The target was a DHHA1 domain-containing protein from Archaea, with the sequence: MSPTLATALLYGIRSDTSDYTRDATREDFIAVSKLLPRVDLDLLSKIETPPISSETLDVLGEAIRNRRVIGSILISNVGYIEDRDSLVQAADYLLRLEGISTVLVFGILGDEIHMSARSNDVRVNIGKVMERAFRELGSAGGHPKAAGAKVPLGLFKAVKDKETLVRLVGDAVTKKFLEALGKPAEVLEERSTEEKKYS

The starting binder was a nanobody, numbered sequentially along its chain: QVQLVESGGGLVQAGGSLRLSCAASGSISNILQMGWYRQAPGKQRELVAAINSGDTPIYADSVKGRFTISRDNAKNTVYLQMNSLKPGDTAVYYCNLDSFGEGRIVDYWGQGTQVTVSS

In silico complex, binder last:
């Protein structure tokens, strides 16, 4: 077994068990003991902790700046992006904010709206929320704690001004997401007030 | 891990028809959508048609009424019937499959099949 293969297998076990803290079995530990002597530790380190790209850092900054908070729900429109993985990292980070249990981060990549959603509220299945909100418009769904969507711009393509397009997309996405969560229309007005408070 | 194989491309006269098919194989779970994109030389890849897990199709405006997407869920296969073809439909057509895995939408792409519509 090559060092590269051993490293990939070990990374898979660590990823699947959240670094041995969740769902780890005796068989997982036995497998680790057999793999570890053959592992390329320098390669494993590079895989586990890759550098954050400049684009991801910028997207995280926009996500923080643009956040709108309604109770325990955080929604952030980051505008145009180059890499949808930046949305995933931003959503994961923002879920750590004290008092927040549900996060949606979204942006425009090319001619599509890309969305990353997270929830640690046991009463919320974020996969089903994203399906209700967006499945009829594009790809949408996921798991109870993590979900996403990818929706064509459609009619929004007619909007030439980029700033206006970002705002209109943001309003539409936010409305559909909150409706799928079961929030009433007046919650949108309260969110605008709270957004000013945090800006 | 997931492989997409397109077939059915080729050369056709304007006004003609072609049927593309795309078979998905491998470890496939949590399929959200399958569909077709196309890319002409010097242009960005664009959505042509897609069909979600609830069998709802989506079409680009330029192909509505001419193209029909369908799928066979038992075989994880999607089809694109292309009628009334125009020279502007000339492109490489890519099969796409979106699934959810590892906390995000994971997209898979075929290698593409050339469609050429001569005038």

All structures and binding changes described here were computed, not observed in experiments.

The first variant had isoleucine in place of Phe100, a CDR3 residue that lay against the target's Gly142, His143, Ala146 and Ala147. The predicted verdict was strongly destabilizing for binding. Isoleucine reached only Gly141 and Gly142 of the target. Glycines and alanines leave a strand's backbone exposed, and a broad, flat ring probably covered that surface better than a branched chain could.

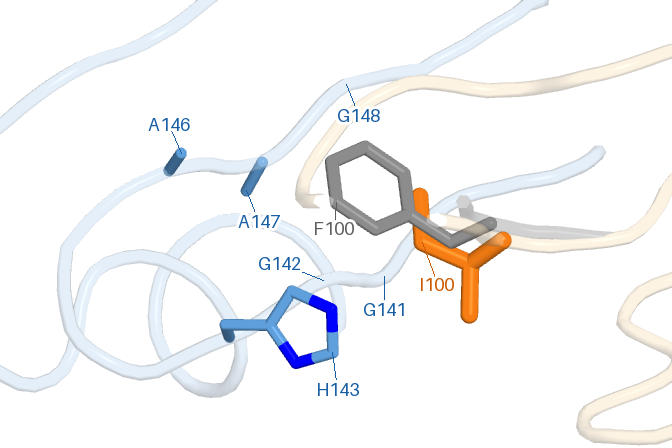
Isoleucine in place of Phe100 beside target Gly141 to His143 and Ala146 to Gly148, with the old side chain gray, the new one orange and the target blue. In every panel, a dashed line is a polar contact in that particular model; the text counts only contacts that most of the models share.

Proline in place of Gln33 removed a CDR1 side chain that touched the target's Ser139 and hydrogen-bonded to its side chain and backbone. In the model, this seemed to diminish affinity greatly. No reliable binding arrangement emerged, so the explanation was uncertain, but proline cannot donate hydrogen bonds and may also have strained the loop.

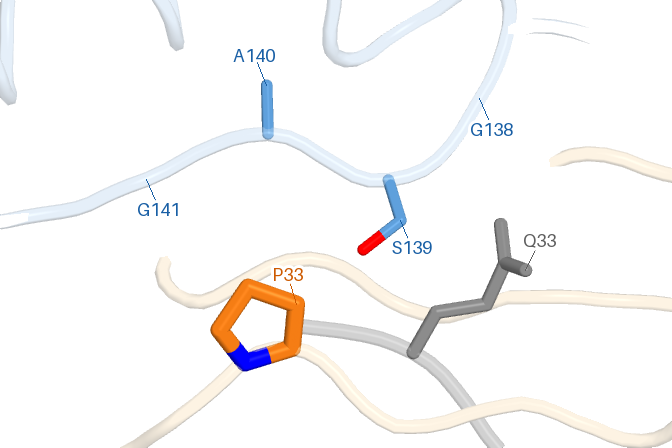
Proline in place of Gln33, near target Gly138 to Gly141.

Next came threonine in place of Phe100, with asparagine in place of Leu32, a CDR1 residue resting on the target's Ala140 and Gly141. Under these replacements, predicted affinity went down sharply. The binder shifted, and its Gln33 left target Ser139 for Arg135. Asn32 hydrogen-bonded to target Ser139 and the Ala140 backbone, while Thr100 touched only the target's Gly141 and Gly142. The new polar contacts apparently did not repay the lost hydrophobic cover.

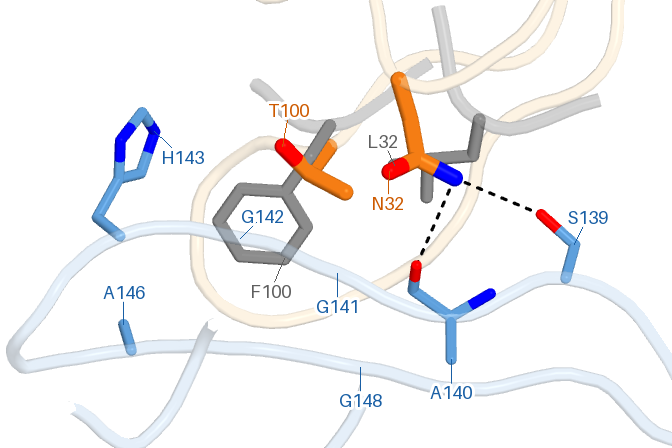
Asparagine in place of Leu32 and threonine in place of Phe100, with target Ser139 to His143, Ala146 and Gly148.

Another variant combined leucine in place of Gln33, asparagine in place of Phe100 and aspartate in place of Ser53, a CDR2 residue that only grazed the target's Arg135. When introduced together, these were predicted to impair binding. Asp53 formed a salt bridge with that arginine, Leu33 lay on target Gly138 and Ser139 without hydrogen bonding, and Asn100 touched target Gly141 and bonded to the Gly142 backbone. Losing the ring and the glutamine's bonds may have outweighed these gains.

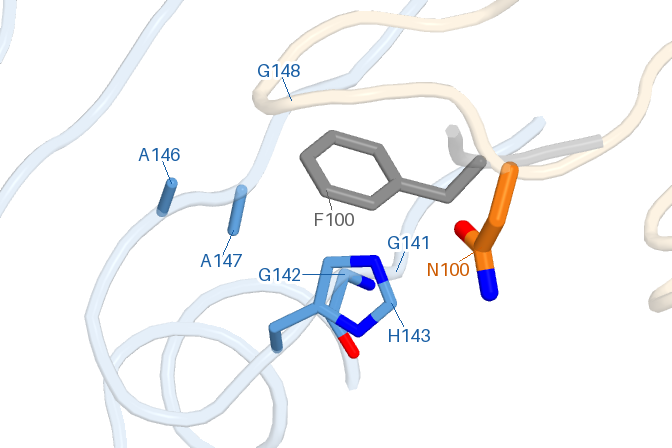
Asparagine in place of Phe100, with target Gly141 to His143 and Ala146 to Gly148.

Glutamate in place of Asp107 lengthened a CDR3 side chain that formed a salt bridge with the target's Arg84. The computed verdict was stabilizing for binding. Glu107 packed against and paired with both Arg84 and Lys150 of the target. An extra methylene probably gave it the reach to do so, despite bringing it near the target's negative Glu112. This variant became the parent sequence.

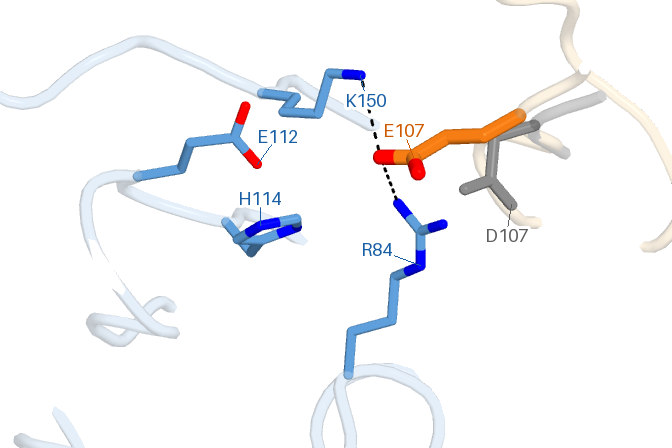
Glutamate in place of Asp107, among target Arg84, Glu112, His114 and Lys150.

Histidine in place of Asp98 altered a CDR3 residue that hydrogen-bonded to target Ser139 and formed a salt bridge with Lys150. This seemed to diminish the modelled affinity. Histidine kept the serine contact but not the salt bridge, and the binder's Gln33 lost hold of that serine. The negative charge therefore appeared to matter, beyond hydrogen bonding alone.

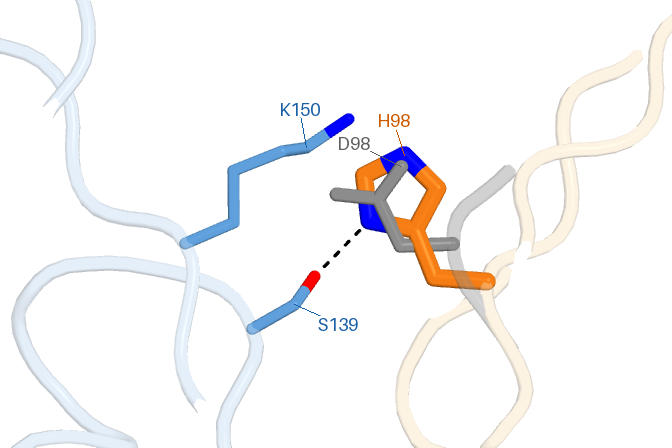
Histidine in place of Asp98, beside target Ser139 and Lys150.

Isoleucine in place of Phe100 was then paired with tyrosine in place of Ile105, a CDR3 residue lying on target Ser139, Gly148, Ala149 and Lys150. Under this pair, expected affinity fell steeply. The binder moved, with Tyr105 meeting target Arg84, Val88 and the Met115 backbone, and Ile100 touching only target Ala147. Bulk at 105 may have caused the shift, but the isoleucine had already been costly alone.

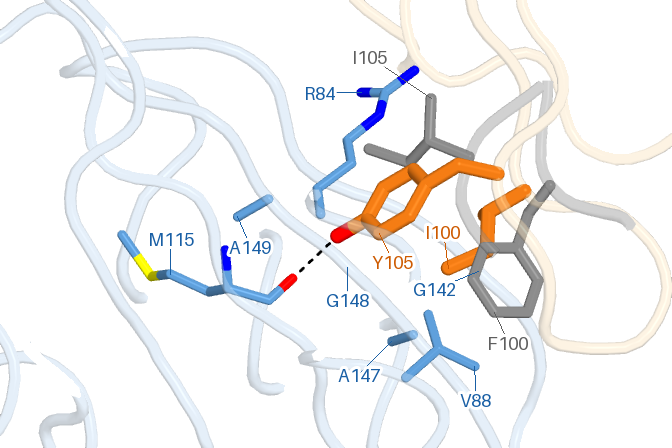
Tyrosine in place of Ile105 and isoleucine in place of Phe100, with the old binder laid onto the new pose near target Arg84, Val88, Met115 and Ala147 to Ala149.

Lysine in place of Asp98 reversed the charge facing the target's Ser139 and Lys150. When introduced into the parent sequence, it was predicted to impair binding severely. Lys98 scarcely reached either partner, and the binder's Gln33 again lost its bonds to the serine. Repulsion from the target's lysine could explain why it fared worse than the largely uncharged histidine.

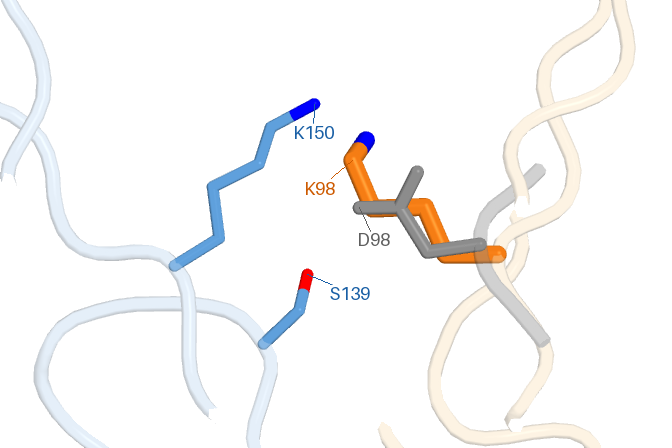
Lysine in place of Asp98, beside target Ser139 and Lys150.

Arginine in place of Gly101 added a side chain at a CDR3 position with no lasting target contact. The predicted verdict was essentially neutral for binding. Arginine found no steady partner either, which probably explained the tolerance, although the binder's Ile105 lost touch with target Ser139 and Lys150. The parent sequence was retained.

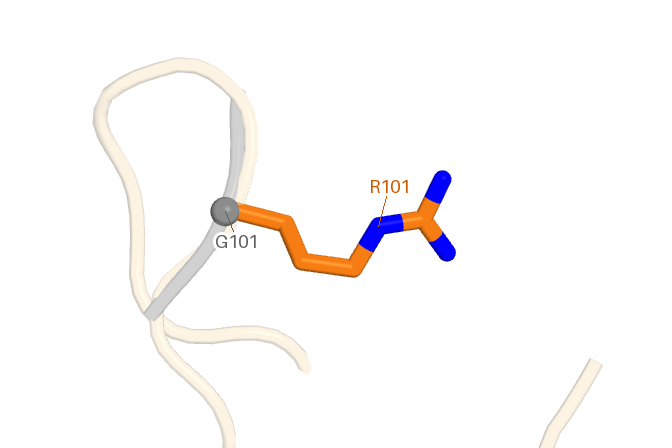
Arginine in place of Gly101, with no target residue close enough to be drawn.

Glutamate in place of Asp98, with leucine in place of Phe100, changed both the partner of target Lys150 and the ring over the glycine-rich surface. Together they seemed to diminish computed affinity greatly. The model found no dependable placement for the binder, so contacts could not explain the result. Preserving charge and hydrophobicity was apparently not enough, though neither replacement could be blamed individually.

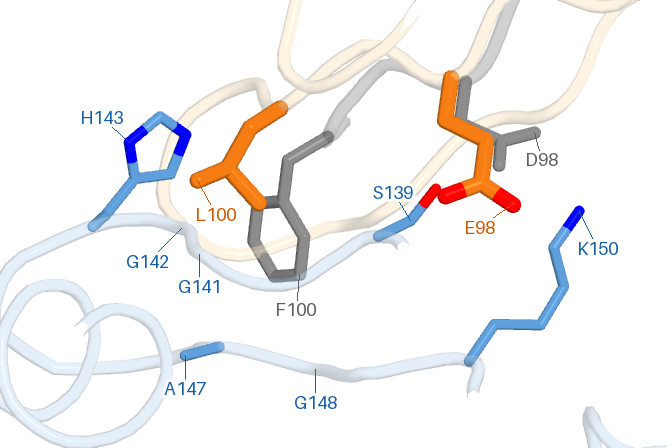
Glutamate in place of Asp98 and leucine in place of Phe100, laid onto the parent's pose near target Ser139, Gly141 to His143, Ala147, Gly148 and Lys150.

A further variant combined isoleucine in place of Phe100 with valine in place of Ile105, altering the residues that lay over target Gly142 and Ala149, respectively. Under these replacements, predicted affinity went down. Ile100 again reached only the target's Gly141 and Gly142, while Val105 kept target Ala149 and Lys150 but lost Ser139 and Gly148. Reduced coverage was the likely cause, with valine's own effect unresolved.

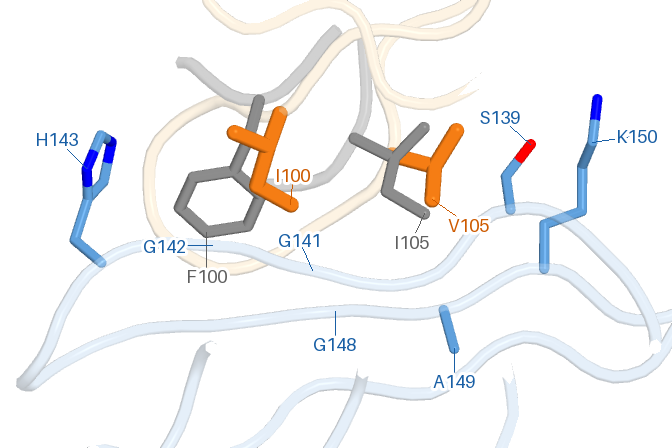
Isoleucine in place of Phe100 and valine in place of Ile105, with target Ser139, Gly141 to His143 and Gly148 to Lys150.

Glycine in place of Asp98 and methionine in place of Phe100 accompanied alanine in place of Gly103, a CDR3 residue whose backbone hydrogen-bonded to target Arg118. When introduced together, they impaired modelled binding severely. Ala103 kept that bond and Met100 covered much of the ring's former site, but Gly98 made no steady contact and Gln33 lost its bonds to target Ser139. The missing aspartate was a plausible contributor, given the earlier results at 98.

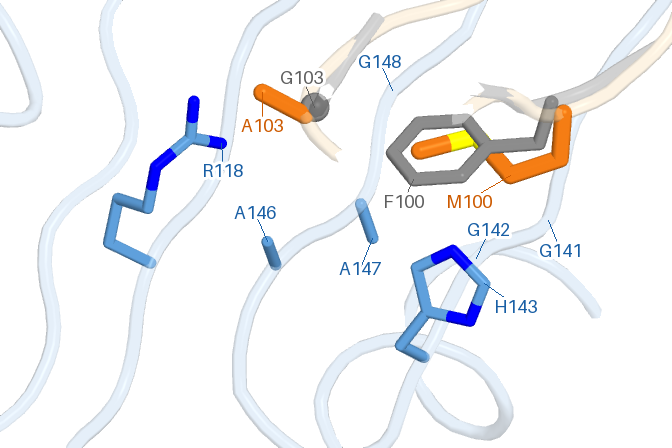
Methionine in place of Phe100 and alanine in place of Gly103, with target Arg118, Gly141 to His143 and Ala146 to Gly148.

Glutamate in place of Gly103, beside target Arg118, was combined with leucine in place of Ile105, over target Ala149 and its neighbors. The predicted verdict was stabilizing for binding. Glu103 kept the backbone bond but lay near the target's like-charged Asp92, and Leu105 touched only Ala149. The binder's Gly101 gained a backbone hydrogen bond to target His143. These contacts did not clearly explain the gain, and both replacements passed into the new parent sequence.

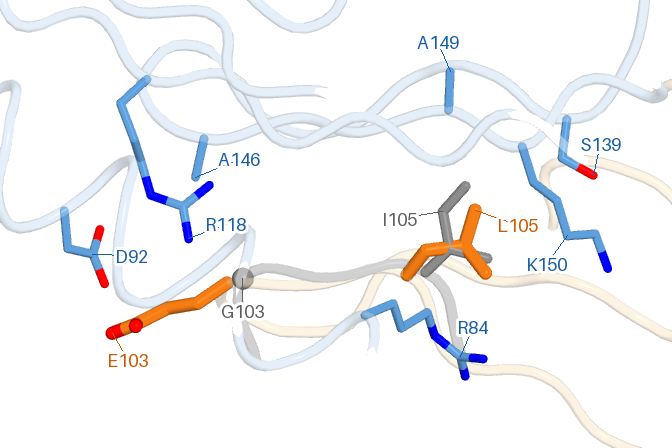
Glutamate in place of Gly103 and leucine in place of Ile105, with target Arg84, Asp92, Arg118, Ser139, Ala146, Ala149 and Lys150.

Phenylalanine in place of Leu105 enlarged the side chain resting on target Ala149. This seemed to diminish predicted affinity greatly. The ring lay instead against target Arg84, Val88 and Gly148, and the binder shifted, loosening the contacts of its Leu32 and Gln33. As with tyrosine, an aromatic side chain was probably too bulky for the original seating.

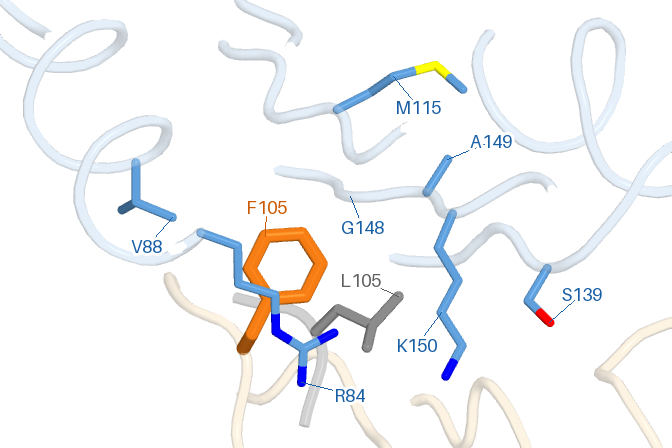
Phenylalanine in place of Leu105, among target Arg84, Val88, Met115, Ser139 and Gly148 to Lys150.

Asparagine in place of Ser53 extended the residue that brushed target Arg135. Under this replacement, computed affinity held roughly steady. Asn53 hydrogen-bonded to the arginine, but such a bond may gain little over the bonds to water that it displaces. The parent sequence stayed unchanged.

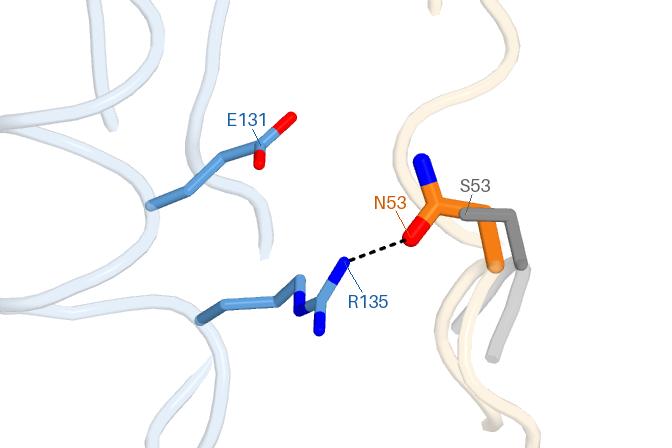
Asparagine in place of Ser53, near target Glu131 and Arg135.

Asparagine in place of Ser53 was tried again with arginine in place of Gly101, whose backbone now bonded to target His143, and isoleucine in place of Thr56. That CDR2 threonine had initially hydrogen-bonded to target Glu136 but no longer made steady contact. When introduced together, these were predicted to improve binding. Asn53 bonded to target Arg135, Ile56 packed against Glu136, and Arg101 had no steady partner. The binder's Asn52 also gained a bond to the target's Gly138 backbone. Since the other replacements had each been neutral, isoleucine's packing was a plausible cause, though it was never tested alone. All three entered the parent sequence.

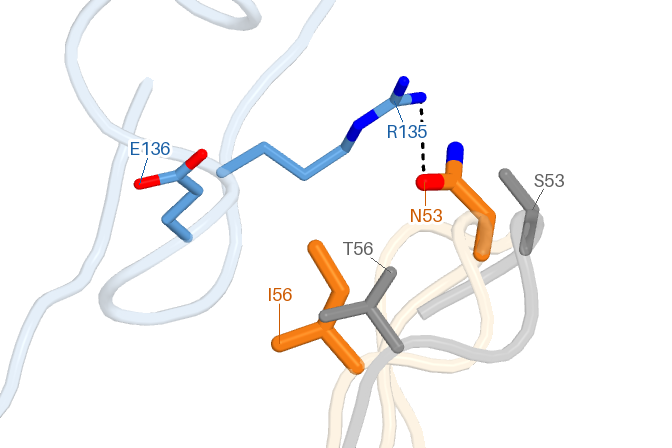
Isoleucine in place of Thr56 and asparagine in place of Ser53, beside target Arg135 and Glu136.

Valine in place of Leu32, phenylalanine in place of Glu103 and phenylalanine in place of Leu105 altered residues touching, respectively, target Ala140 and Gly141, Arg118 and Ala146, and Ala149. The modelled verdict was strongly destabilizing for binding. Val32 traded target Gly141 for Ser139, Phe103 kept only the backbone bond to Arg118, and Phe105 again reached Arg84. The binder's framework Tyr37 lost contacts with target Glu112 and Lys150. Crowding at 105 probably contributed, since that replacement had been harmful alone.

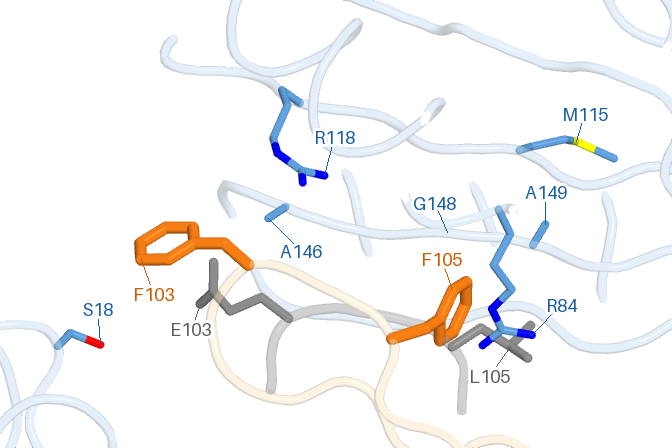
Phenylalanine in place of both Glu103 and Leu105, with target Arg84, Met115, Arg118, Ala146, Gly148 and Ala149.

The best design carried Asn53, Ile56, Arg101, Glu103, Leu105 and Glu107. It was predicted to bind far better than the starting nanobody, with a confidently modelled interface. Its sequence was: QVQLVESGGGLVQAGGSLRLSCAASGSISNILQMGWYRQAPGKQRELVAAINNGDIPIYADSVKGRFTISRDNAKNTVYLQMNSLKPGDTAVYYCNLDSFREERLVEYWGQGTQVTVSS

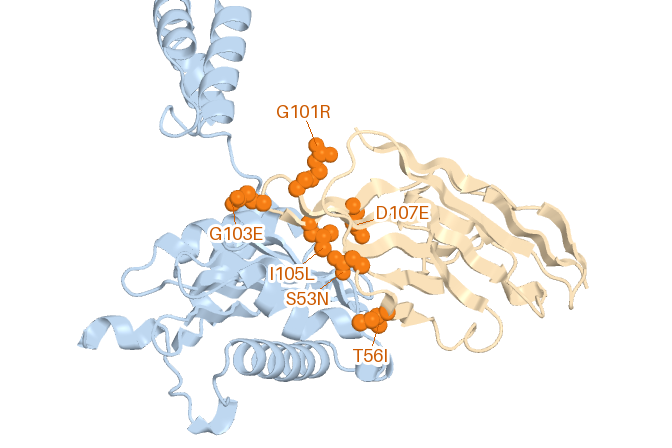
The final complex, with the target pale blue, the binder pale orange and side chains that differ from the start shown as orange spheres.

For this target, the predictions favored a flat aromatic ring at binder position 100, covering the target's Gly142, His143, Ala146 and Ala147; every variant without that phenylalanine fared worse. They also favored acidic side chains facing the target's Lys150 and Arg84, with aspartate at 98 and the longer glutamate at 107. Binder position 105 suited a medium aliphatic residue over target Ala149, while Leu32 and Gln33 supplied packing and hydrogen bonding along target Ser139 to Gly141. Isoleucine at 56 and glutamate at 103 were supported only in combinations, and positions 53 and 101 appeared tolerant.

The binder's Tyr37, Asn52 and Arg104, which engaged target Glu112, Arg135 and Asp85, respectively, contributed contacts but were never varied. The predictions argued against giving up the ring at 100, removing or reversing the charge at 98, and placing proline at 33 or an aromatic side chain at 105.